The starting design is a 114-residue nanobody (VHH) modelled against a DOT1 domain-containing protein from Myxococcota. All structures and binding outcomes described here come from prediction, not measurement.

Target sequence: MDGKPVASAPGSRPGSPERPPADDSLQLRVRRARADIESGALRGDALLQFLLSVPTSERDGWVDALLGFDEPPPDIEDLPRGAVPYLPCGVDEILAMVAEVPLRRDDTFVDLGSGLGRVAILAHLLSGARAQGVEIQEPLVHRARACCAELALPLVSFVHANAADIELDGSVFFLYSPFNGEMLSAVLRRLEDVARRRPIVVCAVDFELHGVPWLRERKTPKVSLTLYDSCVPGVPLR

Starting design: QVQLVETGGGLVQPGGSLRLSCTASGFTFDKKLMTWYRQAPGKQRELVAVIASSGGRTNYTDSVRGRFTISRDNTKNMVYLQMNSLKPEDTAVYYCNVNFQNSWGQGTQVTVSS

Residues are numbered sequentially along each chain, not by an antibody scheme. The nanobody sits mainly on target loops. In CDR1, K31 and L33 pair backbone to backbone with target F207 and D206, and K32 forms a salt bridge with target E208. In CDR2, S53 and R57 also meet target D206, while V50, N59 and framework L47 lie along target P85–L87. CDR3 touches target P178 through N99. This design is the first lead.

## Variant L33→S

Binder L33 shares a backbone hydrogen bond with target D206. According to the model, L33→S likely diminishes binding. Serine loses that bond and only grazes target S177 and D206, although binder K31 gains a salt bridge to target E208. Leucine's bulk may help hold the backbone in register. The lead is unchanged.

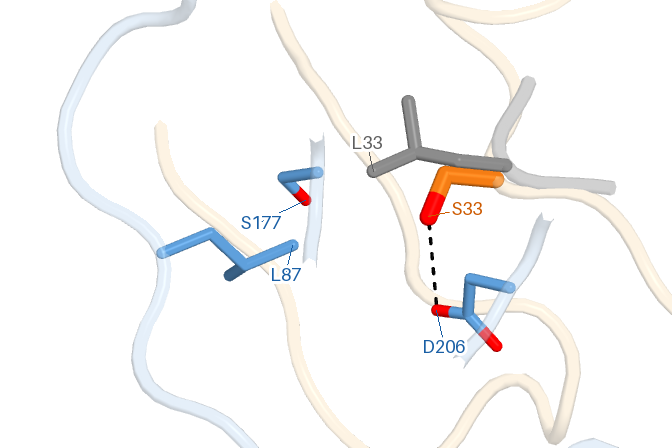
L33→S near target L87, S177 and D206, with the old side chain gray, the new one orange and target residues blue. In every panel, a dashed line is a polar contact in that particular model; a bond that most other predictions lack is treated as absent in the text.

## Variant N102→Q

N102, in CDR3, has no stable contact with the target. The binder bearing N102→Q is predicted to engage about as tightly as the current lead. Glutamine finds no lasting partner either, so the extra methylene probably matters little. N102 stays.

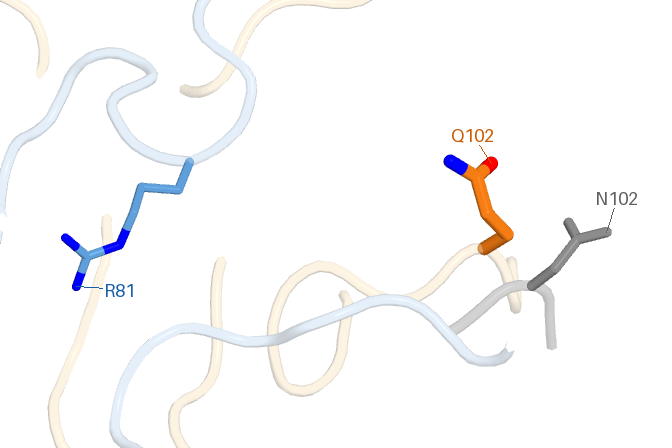
N102→Q near target R81.

## Variant S53→A

Binder S53 packs against target D206 and hydrogen-bonds to it through both backbone and side chain. The S53→A substitution boosts predicted affinity. Alanine keeps the packing and the backbone bond, which suggests that the hydroxyl does not repay the cost of shedding its water. This variant becomes the current lead.

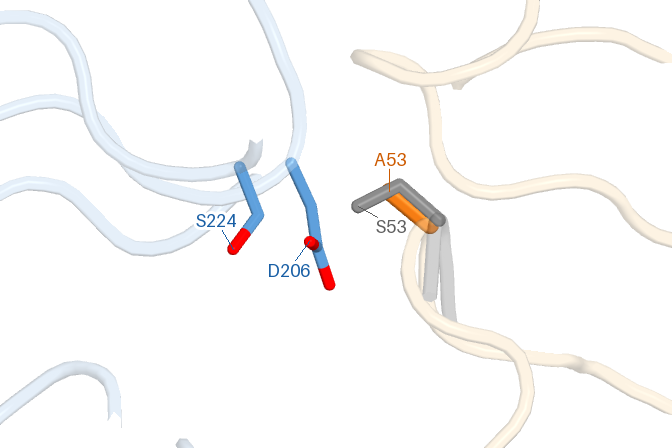
S53→A beside target D206 and S224.

## Variant N59→D

Binder N59 hydrogen-bonds to the backbone of target Y86. The predicted effect of N59→D is much weaker binding, and no reliable pose emerges. Aspartate has nearly the same shape but cannot donate a side-chain hydrogen bond, and its charge may be unwelcome beside a backbone carbonyl. N59 is retained.

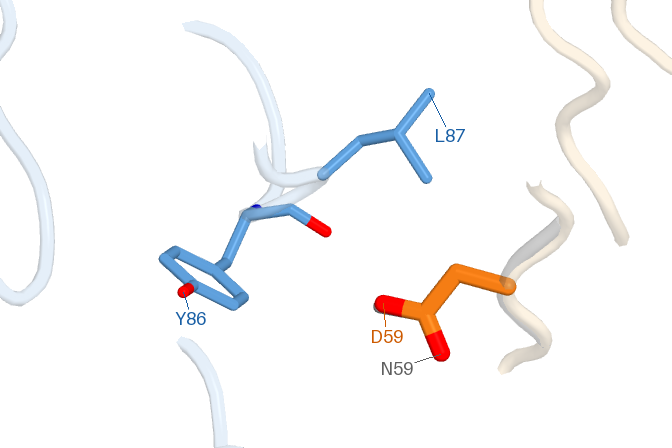
N59→D, overlaid on the earlier design's pose, with target Y86 and L87.

## Variant N99→G + F100→A

In the current lead, CDR3 residue N99 rests on target F207, and F100 on target V84 and P85. For N99→G + F100→A, the prediction is essentially no change in affinity. Glycine makes no persistent contact and alanine just brushes target N180, so the original side chains appear to contribute little. Neither substitution is kept.

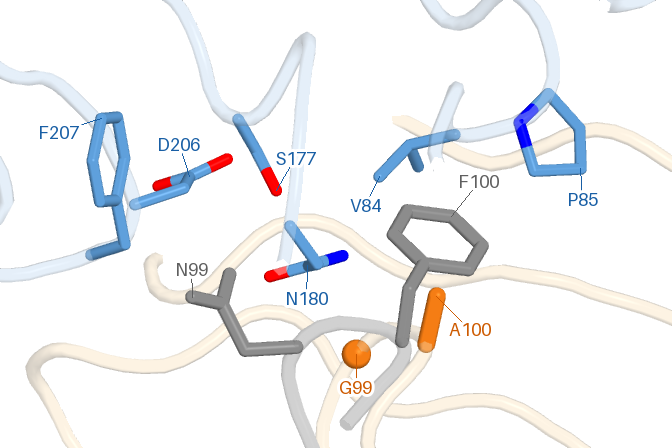
N99→G + F100→A with target V84, P85, N180 and F207.

## Variant K32→D + S54→R

Binder K32 packs on target F207 and forms a salt bridge with E208, while binder S54 lightly touches target E93. With K32→D + S54→R, the modelled binder holds far more loosely and has no dependable pose. Repulsion between the new aspartate and target E208 is plausible, but the arginine could also be responsible. Both are discarded.

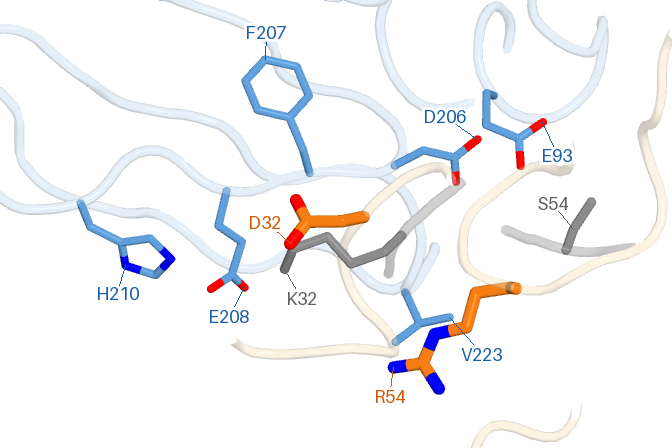
K32→D + S54→R with target E93, F207 and E208.

## Variant A52→R

A52, in CDR2, makes only glancing contact with target L87, Y176 and D206. The model indicates that A52→R likely diminishes binding sharply. Arginine packs on those residues and hydrogen-bonds to the target P88 backbone. Binder R57 meanwhile gains a salt bridge to target D60 but loses its C89 packing and Y176 hydrogen bond. The added bulk and charge probably crowd a site suited to a small residue. A52 stays.

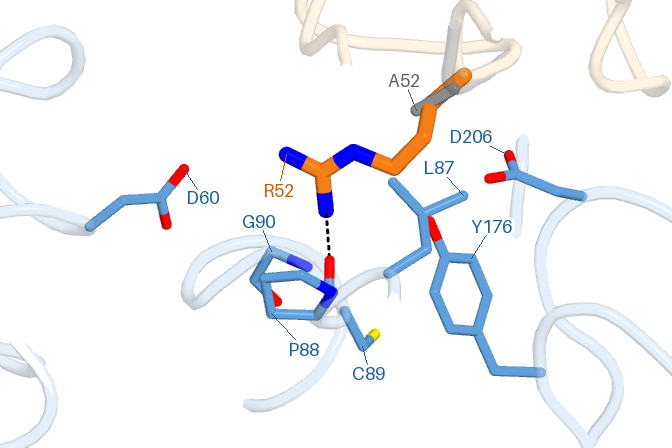
A52→R among target L87, P88, Y176 and D206.

## Variant K31→L + F100→S

Besides pairing with the target F207 backbone, binder K31 packs on E208 and V223 and hydrogen-bonds to T226 and the V223 backbone. Binder F100 lies on target V84 and P85. The binder bearing K31→L + F100→S is predicted to engage far less tightly than the current lead, with no credible pose. Since F100 was replaceable earlier, loss of lysine's long reach and amine is the likelier cause, though it is not isolated. The pair is dropped.

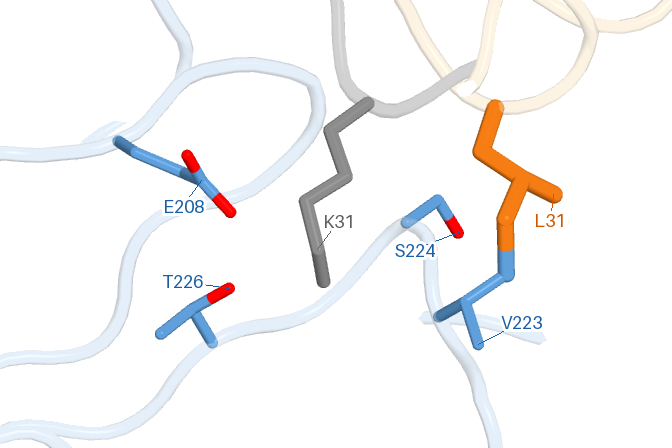
K31→L beside target E208, V223 and T226.

## Variant T28→I + A53→R

T28, in CDR1, hydrogen-bonds to target E208, and binder A53 sits against target D206 with a backbone hydrogen bond. The T28→I + A53→R combination severely compromises predicted affinity and leaves the pose unresolved. Isoleucine has no hydroxyl to offer, and arginine may not fit where alanine does. Their effects cannot be separated, and the lead stands.

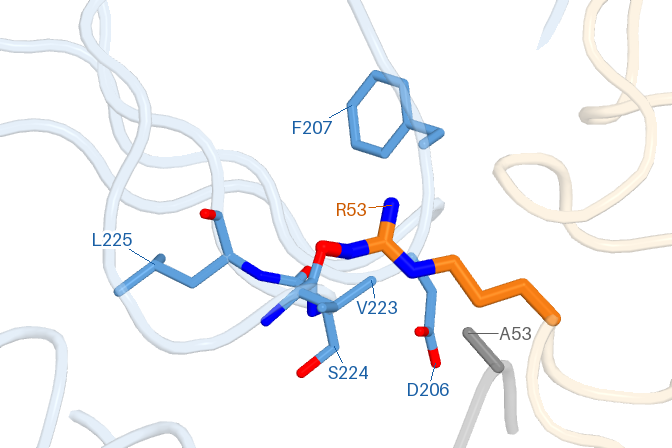
A53→R near target D206, F207, V223 and S224.

## Variant R57→F + F100→N

Binder R57 forms a salt bridge with target E93, hydrogen-bonds to Y176 and the P88 backbone, and packs on D60, L87, C89 and G90. Binder F100 contacts target V84 and P85. The expected effect of R57→F + F100→N is that binding gets neither stronger nor weaker. In a shifted pose, phenylalanine covers target D60, L87, P88 and G90, and asparagine hydrogen-bonds to the target F179 backbone. These contacts may together offset arginine's lost polar bonds. Neither substitution is carried forward.

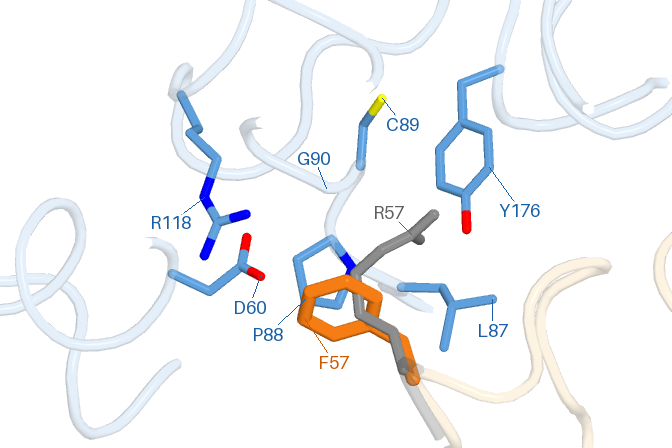
R57→F with target D60, L87, P88, G90 and Y176.

## Variant A53→G

Binder A53 supplies packing and a backbone hydrogen bond at target D206. For A53→G, the predicted outcome is a large loss of affinity, without a trustworthy pose. Removing the methyl group probably costs packing and loosens the CDR2 backbone. Alanine remains.

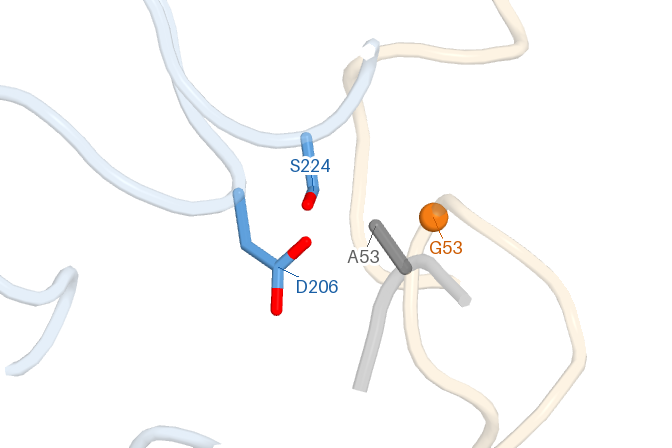
A53→G beside target D206 and S224.

## Variant T28→H

Binder T28 meets target E208 through a hydrogen bond. With T28→H, the modelled binder holds the target more tightly. Histidine keeps the bond and also packs against E208, while binder L33 gains packing on target D206. A larger side chain that remains polar seems to suit this glutamate. T28→H joins S53→A in the current lead.

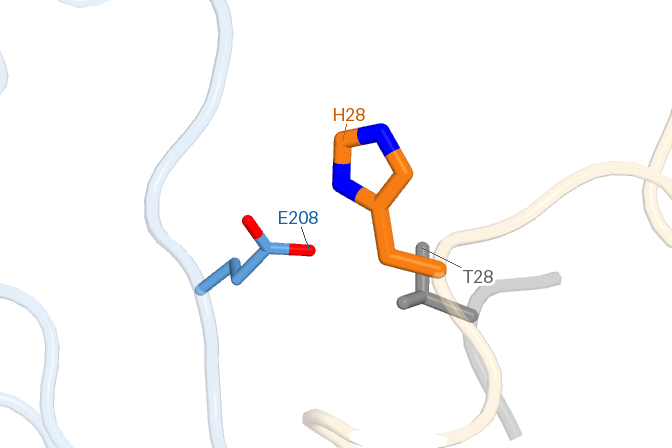
T28→H beside target E208.

## Variant L33→F + R57→L

Binder L33 packs and pairs its backbone with target D206. Binder R57 now forms salt bridges with target E93 and D206 and hydrogen-bonds to Y176 and the P88 backbone. According to the model, L33→F + R57→L likely diminishes binding greatly, and no convincing pose is found. Leucine cannot reproduce arginine's polar bonds, and phenylalanine may crowd the D206 site. Both are set aside.

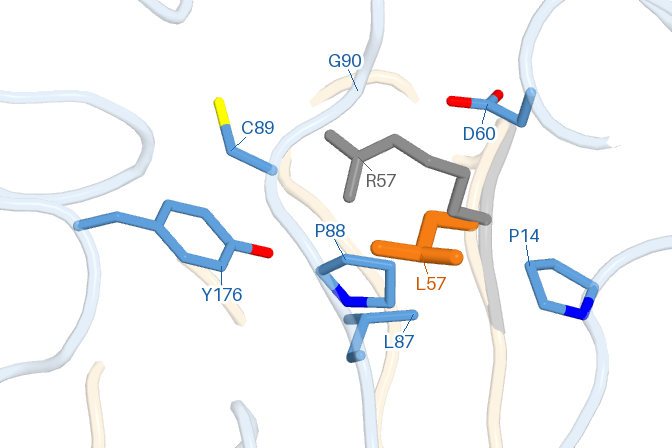
R57→L, overlaid on the earlier design's pose, with target D60, P88, G90 and Y176.

## Variant L33→F

Here only binder L33, with its packing and backbone bond at target D206, is replaced. The binder bearing L33→F is expected to engage less tightly than the current lead. The ring packs on target S177 and D206, but the backbone bond disappears, as it did with serine. Leucine's size therefore seems to fit best, and it stays. The milder loss here implies that R57→L added to the preceding one.

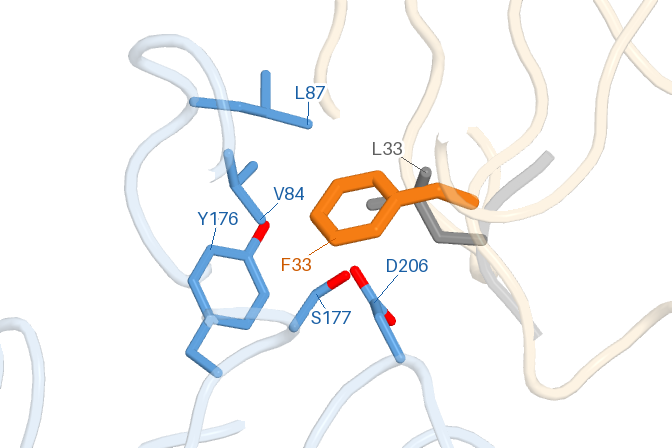
L33→F with target Y176, S177 and D206.

## Variant R57→Y

Binder R57 links target E93, D206, Y176 and the P88 backbone. The R57→Y substitution compromises predicted affinity. The pose shifts, and tyrosine hydrogen-bonds to target D60 and R118 while packing on these and on L87, P88 and G90. This apparently does not make up for the salt bridges. The contacts leave unclear why phenylalanine fared better, though it came with F100→N. R57 is kept.

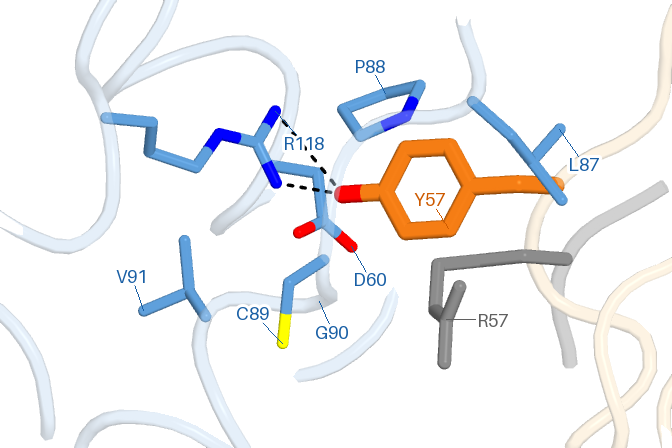
R57→Y with target D60, L87, P88, G90 and R118.

## Variant K32→Y + T58→S

Binder K32 forms a salt bridge with target E208, and T58, in CDR2, skims target L87. The predicted effect of K32→Y + T58→S is stronger binding. In a shifted pose, tyrosine packs on target F207 and E208 and hydrogen-bonds to E208 and H210, and binder F100 gains packing on target H210. Serine still only skims target L87. The contacts point toward tyrosine, but neither substitution is tested alone. Both are carried forward.

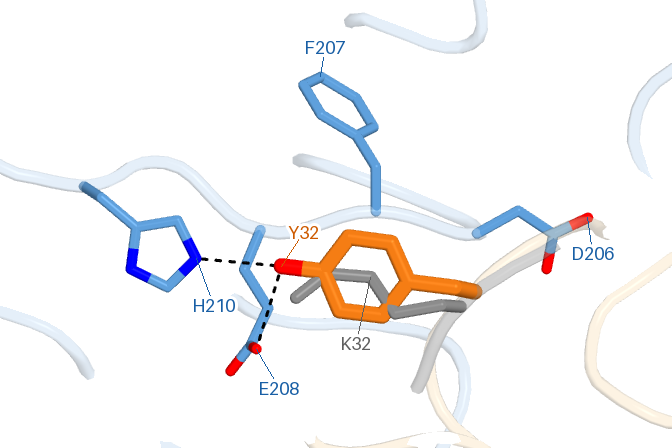
K32→Y with target F207, E208 and H210.

## Final design and target preferences

The best design overall carries T28→H + K32→Y + S53→A + T58→S. It is predicted to bind far better than the starting design, with a confidently modelled interface.

Final sequence: QVQLVETGGGLVQPGGSLRLSCTASGFHFDKYLMTWYRQAPGKQRELVAVIAASGGRSNYTDSVRGRFTISRDNTKNMVYLQMNSLKPEDTAVYYCNVNFQNSWGQGTQVTVSS

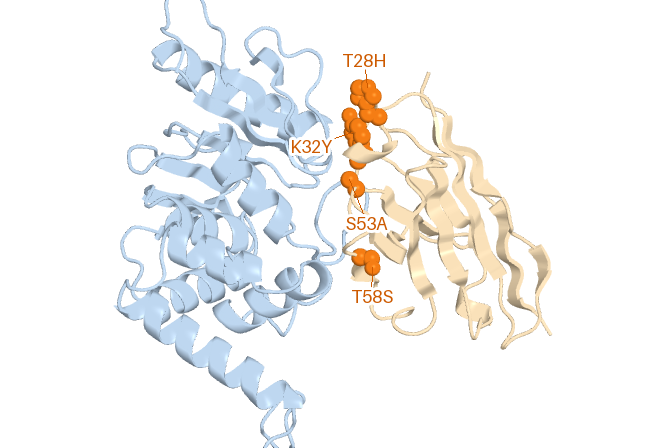
The whole final complex, with the target pale blue, the binder pale orange and side chains that differ from the start as orange spheres.

The predictions favor a binder anchored on target D206–E208 by backbone pairing from K31 and L33, with lysine also reaching target V223 and T226. Around target E208, they favor polar rings that both pack and hydrogen-bond: histidine at binder position 28 and, less certainly, tyrosine at 32. Against target D206, they favor leucine at 33 and alanine at both 52 and 53. Along target P85–G90, L47 and V50 supply hydrophobic packing, N59 a neutral hydrogen-bond donor, and R57 a cation that extends to target E93 and D206. Binder positions 99, 100 and 102 appear tolerant.

The models argue against serine or phenylalanine at 33, arginine at 52, glycine at 53, tyrosine at 57 and aspartate at 59. Leucine at 31 or 57, aspartate at 32, isoleucine at 28 and arginine at 53 or 54 are suspect only from paired substitutions. Added contacts appear to help when they preserve the backbone hydrogen bonds and polar links already in place.